Engineer: The target is the cystatin domain of a cystatin from the snake Cryptophis nigrescens, and the binder is a nanobody. Numbering is sequential along each chain, with no antibody scheme.

Target: GGLSPRSVTDPDVREAAEFAVQEYNALSANAYYYKQLRIVEAQSQVVAGAKYYLTMELMKTKCAKTTGKPKVYKEIQNCELPPKAQQEKLTCRFQVWSRPW

Starting nanobody: QVQLVESGGGLVQPGGSLRLSCAASGFTFSEYFMNWVRQPPGKGLEWVSAIDPDGSDTYYADSVEGRFTIIRDNDKKMVYLQMTSLKTEDTAVYYCARVKVWFEFPDNFAIKPEGQGTQVTVSS

Here is the predicted structure of the unmutated complex.
């Protein structure tokens, strides 16, 4: 079917956003973790499961990526932000595919 | 264990065509966006194309749009890249790669290949 608008507070939308933030940091070439500031817009589509379209604002944090164990979502969200003069907001669009089984 | 095995590369003249294949095993193939990425000689990886888990949408880098077609077969766990109108700048090792999340701005984006890749050489 077509795209359906979603509330950014829906639990499944928030779960998709958490996953997107983790994957963004894992795949990004950035030297620092970026944490979620907010979900700007969410849509979903019925497929074999659910496909989420998320527009999110992310913010560079003071946590540098290391060669050790990658940070999970909760750890990324606990990272401190840099001073306001160094803050750089990033707006990203994500597609997240979730299957129920 | 996850395996992605690329094949179908070769030597071809400019303007020619080639079809690459990627055989997948060791994961739930239908849950992933599948991608082609390539590494030109002496350069880093660059993203080429992606396809949704069910094949409903496809995506292409500007440099290949209109010339390359990505296809998947979830029953056979295969991804293909049909290349036409090949140019010398298409010379690269081509890899397939999987992700569960797709970003629309991949310029600061690194998909790590999991296979050995397949060499495509476009030369007169």
């Amino acid at each position: 079917g077509g795209l359906s608008p979603r509330s950014v507070t829906d639990p499944d939308v928030r779960e998709a956003a958490e996953f997107a933030v983790q994957e963004y940091n894992a795949l990004s070439a950035n030297a620092y973790y970026y944490k979620q500031l907010r979900i700007v817009e969410a849509q979903s589509q019925v497929v074999a499961g659910a496909k989420y379209y998320l527009t999110m604002e992310l913010m560079k944090t003071k946590c540098a990526k290391t060669t050790g164990k990658p940070k999970v979502y909760k750890e990324i969200q606990n990272c401190e932000l840099p001073p306001k003069a160094q803050q750089e907001k990033l707006t990203c669009r994500f597609q997240v595919w979730s299957r129920p089984w | 264990q996850v395996q992605l095995v690329e094949s179908g590369g070769g030597l071809v003249q400019p303007g020619g065509s080639l079809r690459l294949s990627c055989a997948a095993s060791g994961f739930t193939f239908s849950e992933y966006f599948m991608n082609w990425v390539r590494q030109p000689p002496g350069k880093g990886l660059e993203w080429v194309s992606a396809i949704d888990p069910d094949g409903s949408d496809t995506y292409y880098a500007d440099s290949v749009e209109g010339r390359f077609t990505i296809i998947r077969d979830n029953d056979k766990k295969m991804v293909y890249l049909q290349m036409t109108s090949l140019k010398t700048e298409d010379t690269a090792v081509y890899y397939c790669a999987r992700v569960k999340v797709w970003f629309e701005f991949p310029d600061n984006f690194a998909i790590k290949p999991e296979g050995q890749g397949t060499q495509v050489t476009v030369s007169s």

Where is the site?

Analyst: It spans a target helix bearing F19, A20, E23, Y24 and L27, and neighboring strands bearing K51 and R93 through W97. The nanobody's long CDR3 loop lies against the helix and pairs backbones with target R93 and Q95. All structures and binding outcomes here are computational estimates, not measurements.

Engineer: So if I introduce W102L+F103I into the binder, does predicted binding go down?

Analyst: No, it goes up sharply. L102 keeps tryptophan's backbone hydrogen bond and packing with target Q95. I103 still lies against target Y24 and F94 but gives up L27. Smaller hydrophobic side chains may seat the loop better, though neither mutation can be credited alone. This mutant becomes the parent sequence, on which further mutations are made.

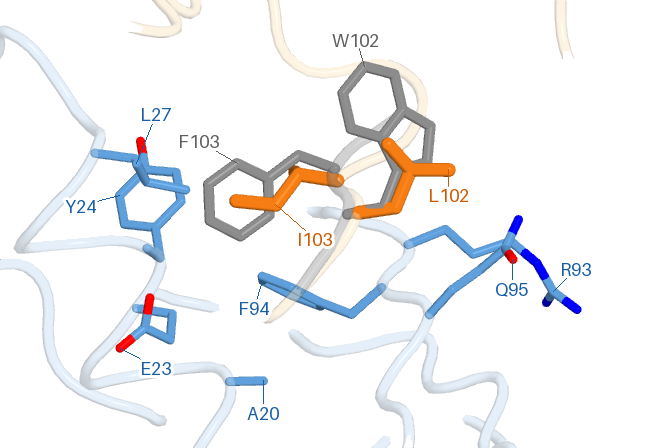
W102L+F103I, with old side chains in gray, new ones in orange, and target residues including Y24, L27, F94 and Q95 in blue. The close-ups each come from a single predicted structure, whose polar contacts are dashed; some don't hold up in repeat predictions, and the text doesn't count them.

Engineer: What happens to predicted affinity when E31D+V101Y is introduced?

Analyst: It falls steeply. In the parent sequence, E31 forms a salt bridge with target R99, and V101 nestles among target F19, A20, E23, F94 and V96. The mutant cannot be placed reliably on the target. Tyrosine probably overfills the space between helix and strand, although E31D may contribute.

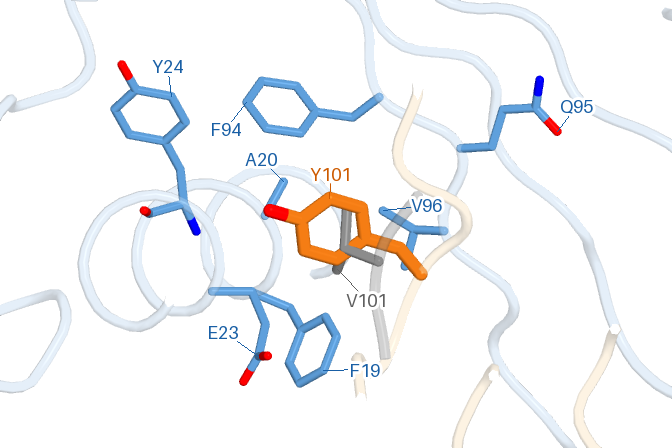
V101Y among target F19, A20, E23, F94 and V96.

Engineer: Is modelled binding better after L102Y, or not?

Analyst: Not better; about unchanged, so leucine stays. Tyrosine makes the same backbone bond and packing with target Q95, which suggests that a ring has little to add here.

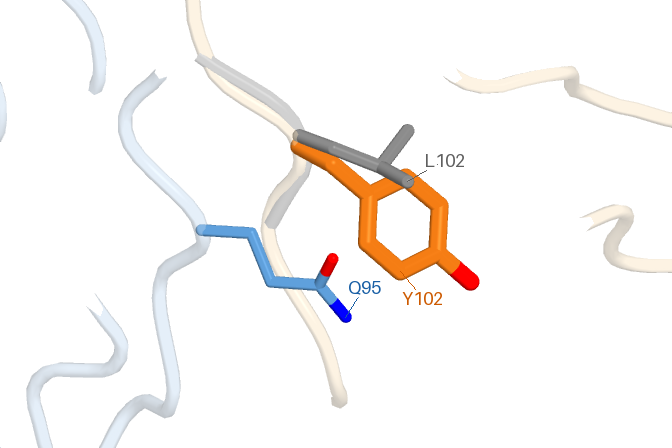
L102Y beside target Q95.

Engineer: Does E104Q sacrifice predicted binding strength?

Analyst: No, it is preserved. Glutamine keeps the backbone bond with target R93 but loses the salt bridge and packing there, along with the contacts to target Q95. Binder F105 meanwhile picks up target L90 and T91. The charge seems dispensable, but with no gain, E104 stays.

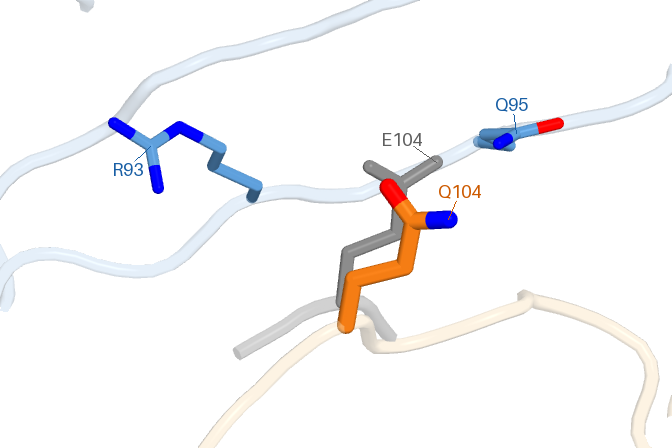
E104Q beside target R93 and Q95.

Engineer: If I introduce I103M, does computed binding go down?

Analyst: No, it holds steady. Methionine rests on target Y24 and F94 as isoleucine does, so this aromatic patch appears to accept either greasy chain. The parent sequence keeps I103.

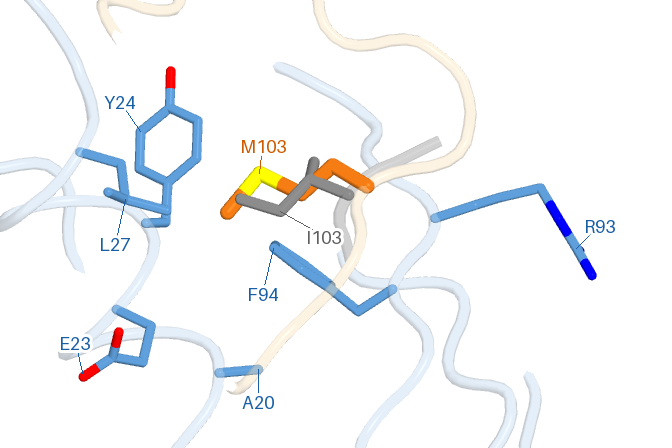
I103M near target Y24, L27 and F94.

Engineer: What happens to expected affinity with L102H+E104Y?

Analyst: It falls. Both backbone bonds survive, as does the packing, while position 104 loses its salt bridge to target R93. E104Q loses that too without harm, so the polar histidine or the bulky tyrosine is a likelier cause. This pair cannot tell us which.

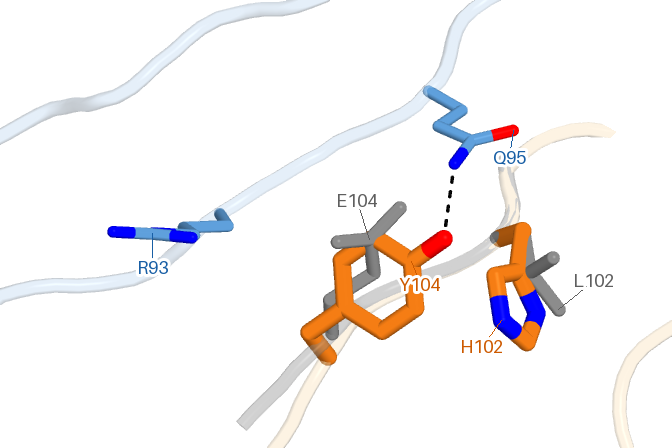
L102H+E104Y beside target R93 and Q95.

Engineer: Is predicted binding better after K100R, or not?

Analyst: Better, yes, though only slightly. Arginine touches target F19 and E23 as lysine does, and binder F109 gains contact with target Y24. Arginine's broad, positive tip may suit a surface that is both aromatic and acidic. K100R joins the parent sequence.

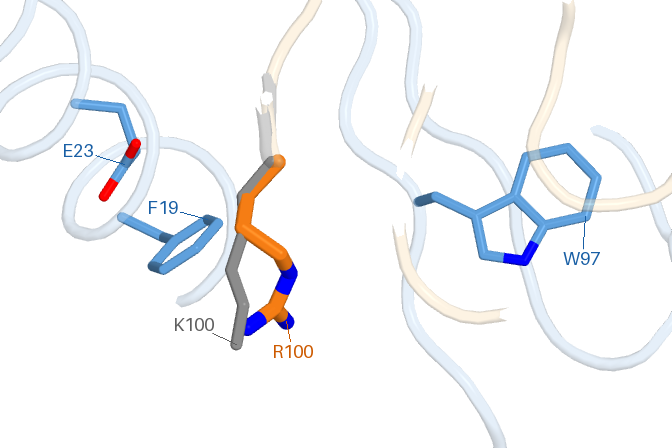
K100R near target F19, E23 and W97.

Engineer: Does E104F sacrifice modelled binding strength?

Analyst: Yes, it does. Phenylalanine keeps the backbone bond and leans on target R93, but cannot form glutamate's salt bridge there or its hydrogen bond to target Q95. Binder R100 and F109 also lose some helix contacts. Since glutamine is tolerated without those side-chain bonds, I infer that a bulky ring fits this polar spot poorly.

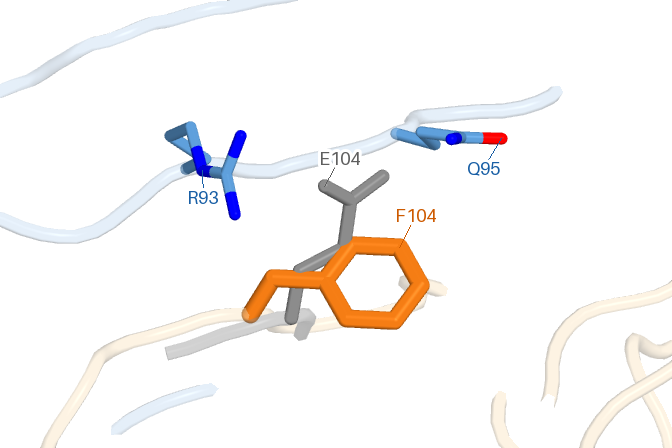
E104F beside target R93 and Q95.

Engineer: So if I introduce Y59H+L102T, does predicted binding go down?

Analyst: Yes, it drops a long way. Y59 hydrogen-bonds to target K51 and Q95, whereas the shorter histidine only grazes Q95. T102 keeps the backbone bond to that glutamine but loses the packing, and binder E104 loses its side-chain bonds to target Q95 and R93. Uncovering target Q95 from several sides may be the cost, though each mutation's share is unknown.

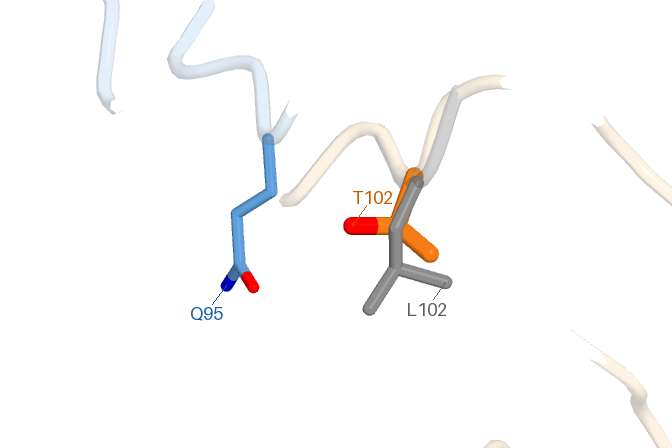
L102T beside target Q95.

Engineer: What happens to computed affinity when E31Q is introduced?

Analyst: It holds steady. Glutamine stays against target R99 and also reaches P100, while contacts elsewhere come and go. An acid seems unnecessary at this position, but the mutation is not carried forward.

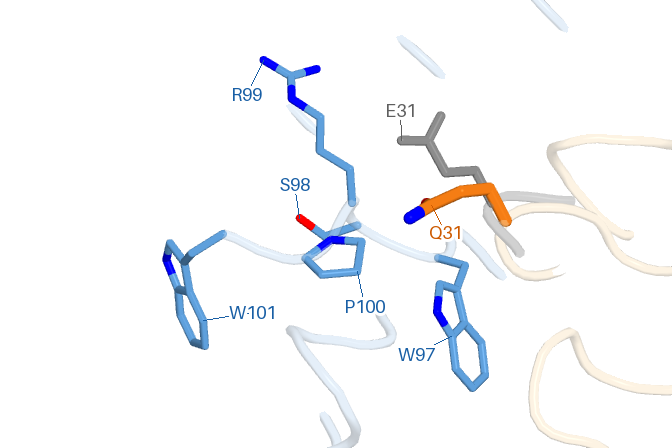
E31Q near target W97, R99 and P100.

Engineer: Is expected binding better after V101H+F109I, or not?

Analyst: It's much worse. In the parent sequence, V101 fills the hollow by target F19 and V96, and F109 covers target Y24, L27 and S28. The mutant yields no trustworthy arrangement, so its contacts are unknown. As with tyrosine, I suspect the ring at 101 is too large, though again it comes with another mutation.

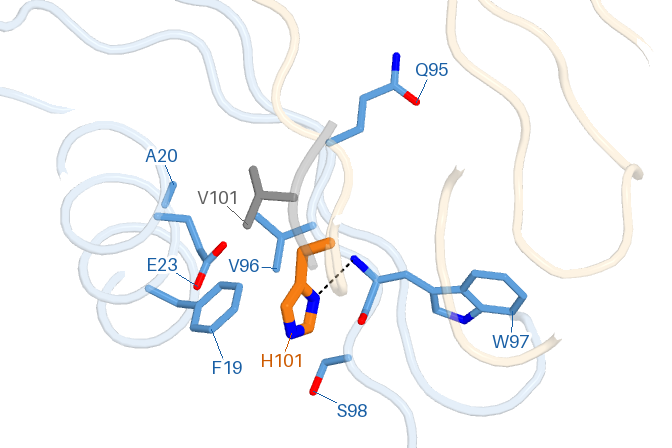
V101H among target F19, A20, E23 and V96.

Engineer: Does D52N+D57E sacrifice predicted binding strength?

Analyst: Yes, a great deal of it. Both aspartates form salt bridges with target K51. N52 loses its bridge but still touches target W97, while E57 keeps its own and adds a hydrogen bond to target Y53. Some CDR3 contacts also slip, so neutralizing one acid while lengthening the other may shift the whole binder.

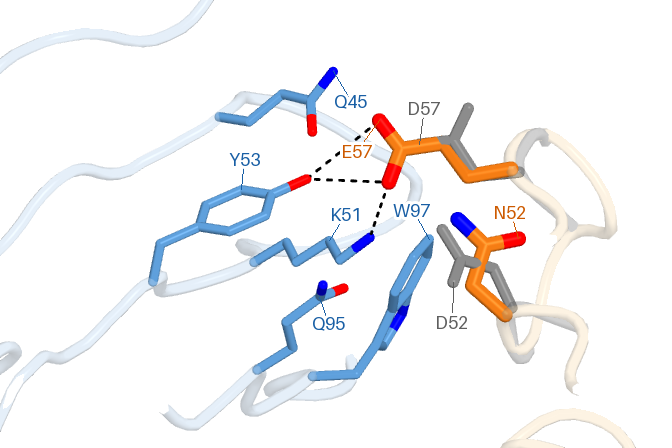
D52N+D57E near target K51, Y53 and W97.

Engineer: If I introduce D57E+L102F, does modelled binding go down?

Analyst: No, it stays about level. E57 retains the salt bridge to target K51, and F102 matches leucine's backbone bond and packing with target Q95. The longer acid appears acceptable while binder D52 is present. Neither mutation is kept.

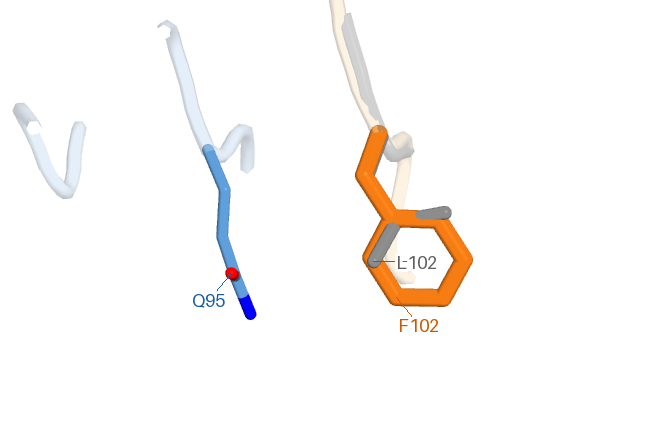
L102F beside target Q95.

Engineer: What happens to predicted affinity with F105P?

Analyst: It rises. Phenylalanine only brushes target T91, C92 and R93, and proline has no consistent contact with the target, so contacts don't explain the gain. Proline restricts the backbone and might hold the loop in a shape suited to strand pairing. F105P enters the parent sequence.

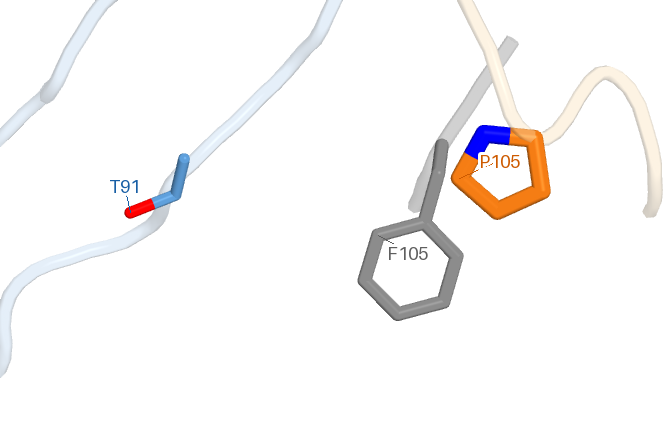
F105P near target T91.

Engineer: Is computed binding better after R100W, or not?

Analyst: It's worse. Tryptophan keeps arginine's contact with target F19 and adds E23 and R99, while binder E104 loses its hydrogen bond to target Q95. Despite that extra packing, a flexible, positive side chain may be a better neighbor for the acidic target E23.

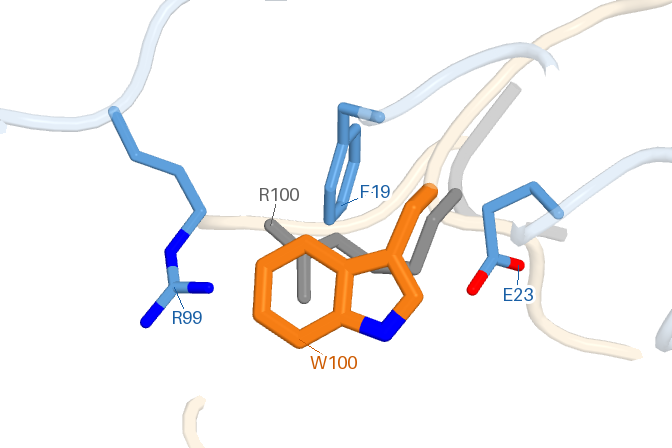
R100W near target F19, E23 and R99.

Engineer: Does D52N alone sacrifice expected binding strength?

Analyst: No, it is preserved. Asparagine replaces the salt bridge to target K51 with a hydrogen bond and no longer rests on target W97. That suggests the large loss with D52N+D57E comes from the combination, although the parent sequence now also carries P105. D52 stays.

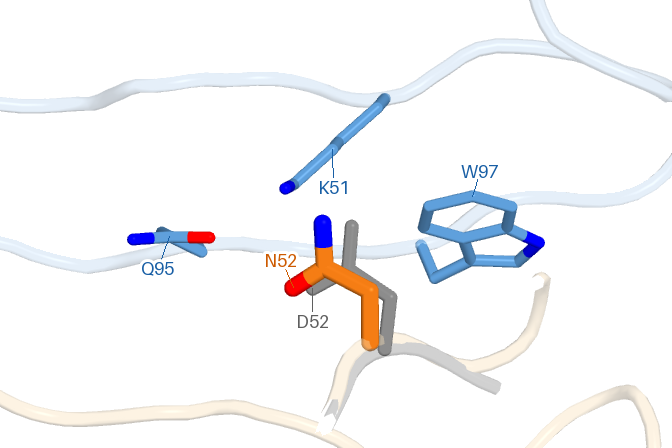
D52N near target K51, Q95 and W97.

Engineer: So if I introduce D52E+V99Y, does predicted binding go down?

Analyst: Yes, it drops heavily. In the parent sequence, D52 engages target K51 and W97, and V99 sits against target L27. No dependable complex emerges for the mutant. Both side chains grow, so crowding is plausible, but either could be responsible.

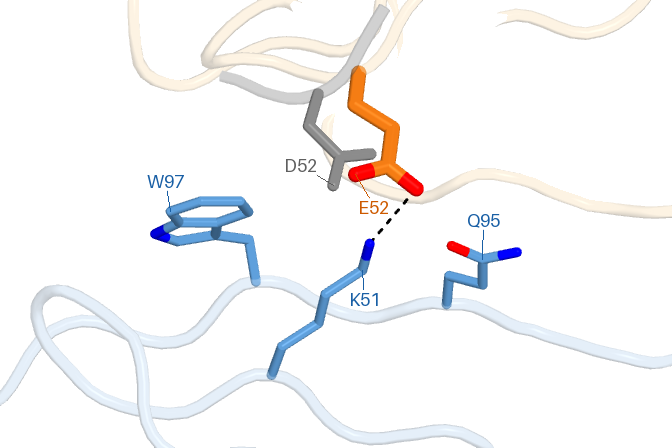
D52E near target K51, Q95 and W97.

Engineer: What happens to modelled affinity with D54F+F109V?

Analyst: It holds steady. F54 keeps aspartate's contact with target W97 and extends to A48 and R99. V109 touches target L27 as well as the Y24 that phenylalanine covers. Binder E104 loses its hydrogen bond to target Q95, which may offset the wider packing. The parent sequence is unchanged.

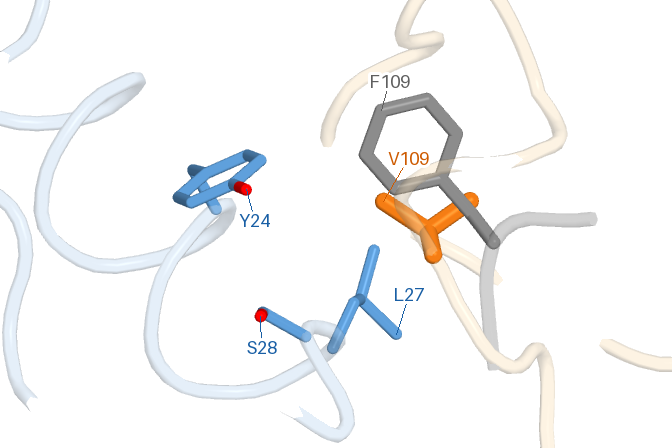
F109V near target Y24, L27 and S28.

Engineer: Which sequence comes out best overall?

Analyst: The one carrying K100R+W102L+F103I+F105P. It is predicted to bind far better than the starting nanobody, with moderate confidence in its modelled interface.

Its sequence: QVQLVESGGGLVQPGGSLRLSCAASGFTFSEYFMNWVRQPPGKGLEWVSAIDPDGSDTYYADSVEGRFTIIRDNDKKMVYLQMTSLKTEDTAVYYCARVRVLIEPPDNFAIKPEGQGTQVTVSS

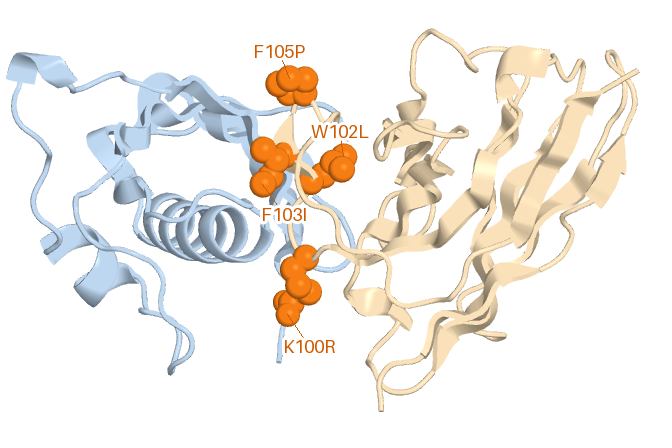
The whole final complex, with the target in pale blue, the binder in pale orange, and the side chains of K100R+W102L+F103I+F105P as orange spheres.

Engineer: What does this target want from a binder?

Analyst: The predictions favor a loop whose backbone at 102 and 104 pairs with target Q95 and R93, while its side chains fill the space between strand and helix. That means a compact valine at 101, and isoleucine or methionine at 103 against target Y24 and F94. Position 102 takes leucine, phenylalanine or tyrosine to cover target Q95, and 104 takes glutamate or glutamine. Arginine has a slight edge at 100, and proline is favored at 105 even without steady contact.

Outside that loop, the better-ranked designs keep Y59 hydrogen-bonded to the target and give target K51 polar partners at 52 and 57, at least one of them an aspartate.

The predictions argue against tryptophan at 100 and aromatic rings at 104. From paired mutations only, they also warn against rings at 101, enlarging 52 and 99 together, combining D52N with D57E, and shortening the side chains at 59 and 102 that flank target Q95.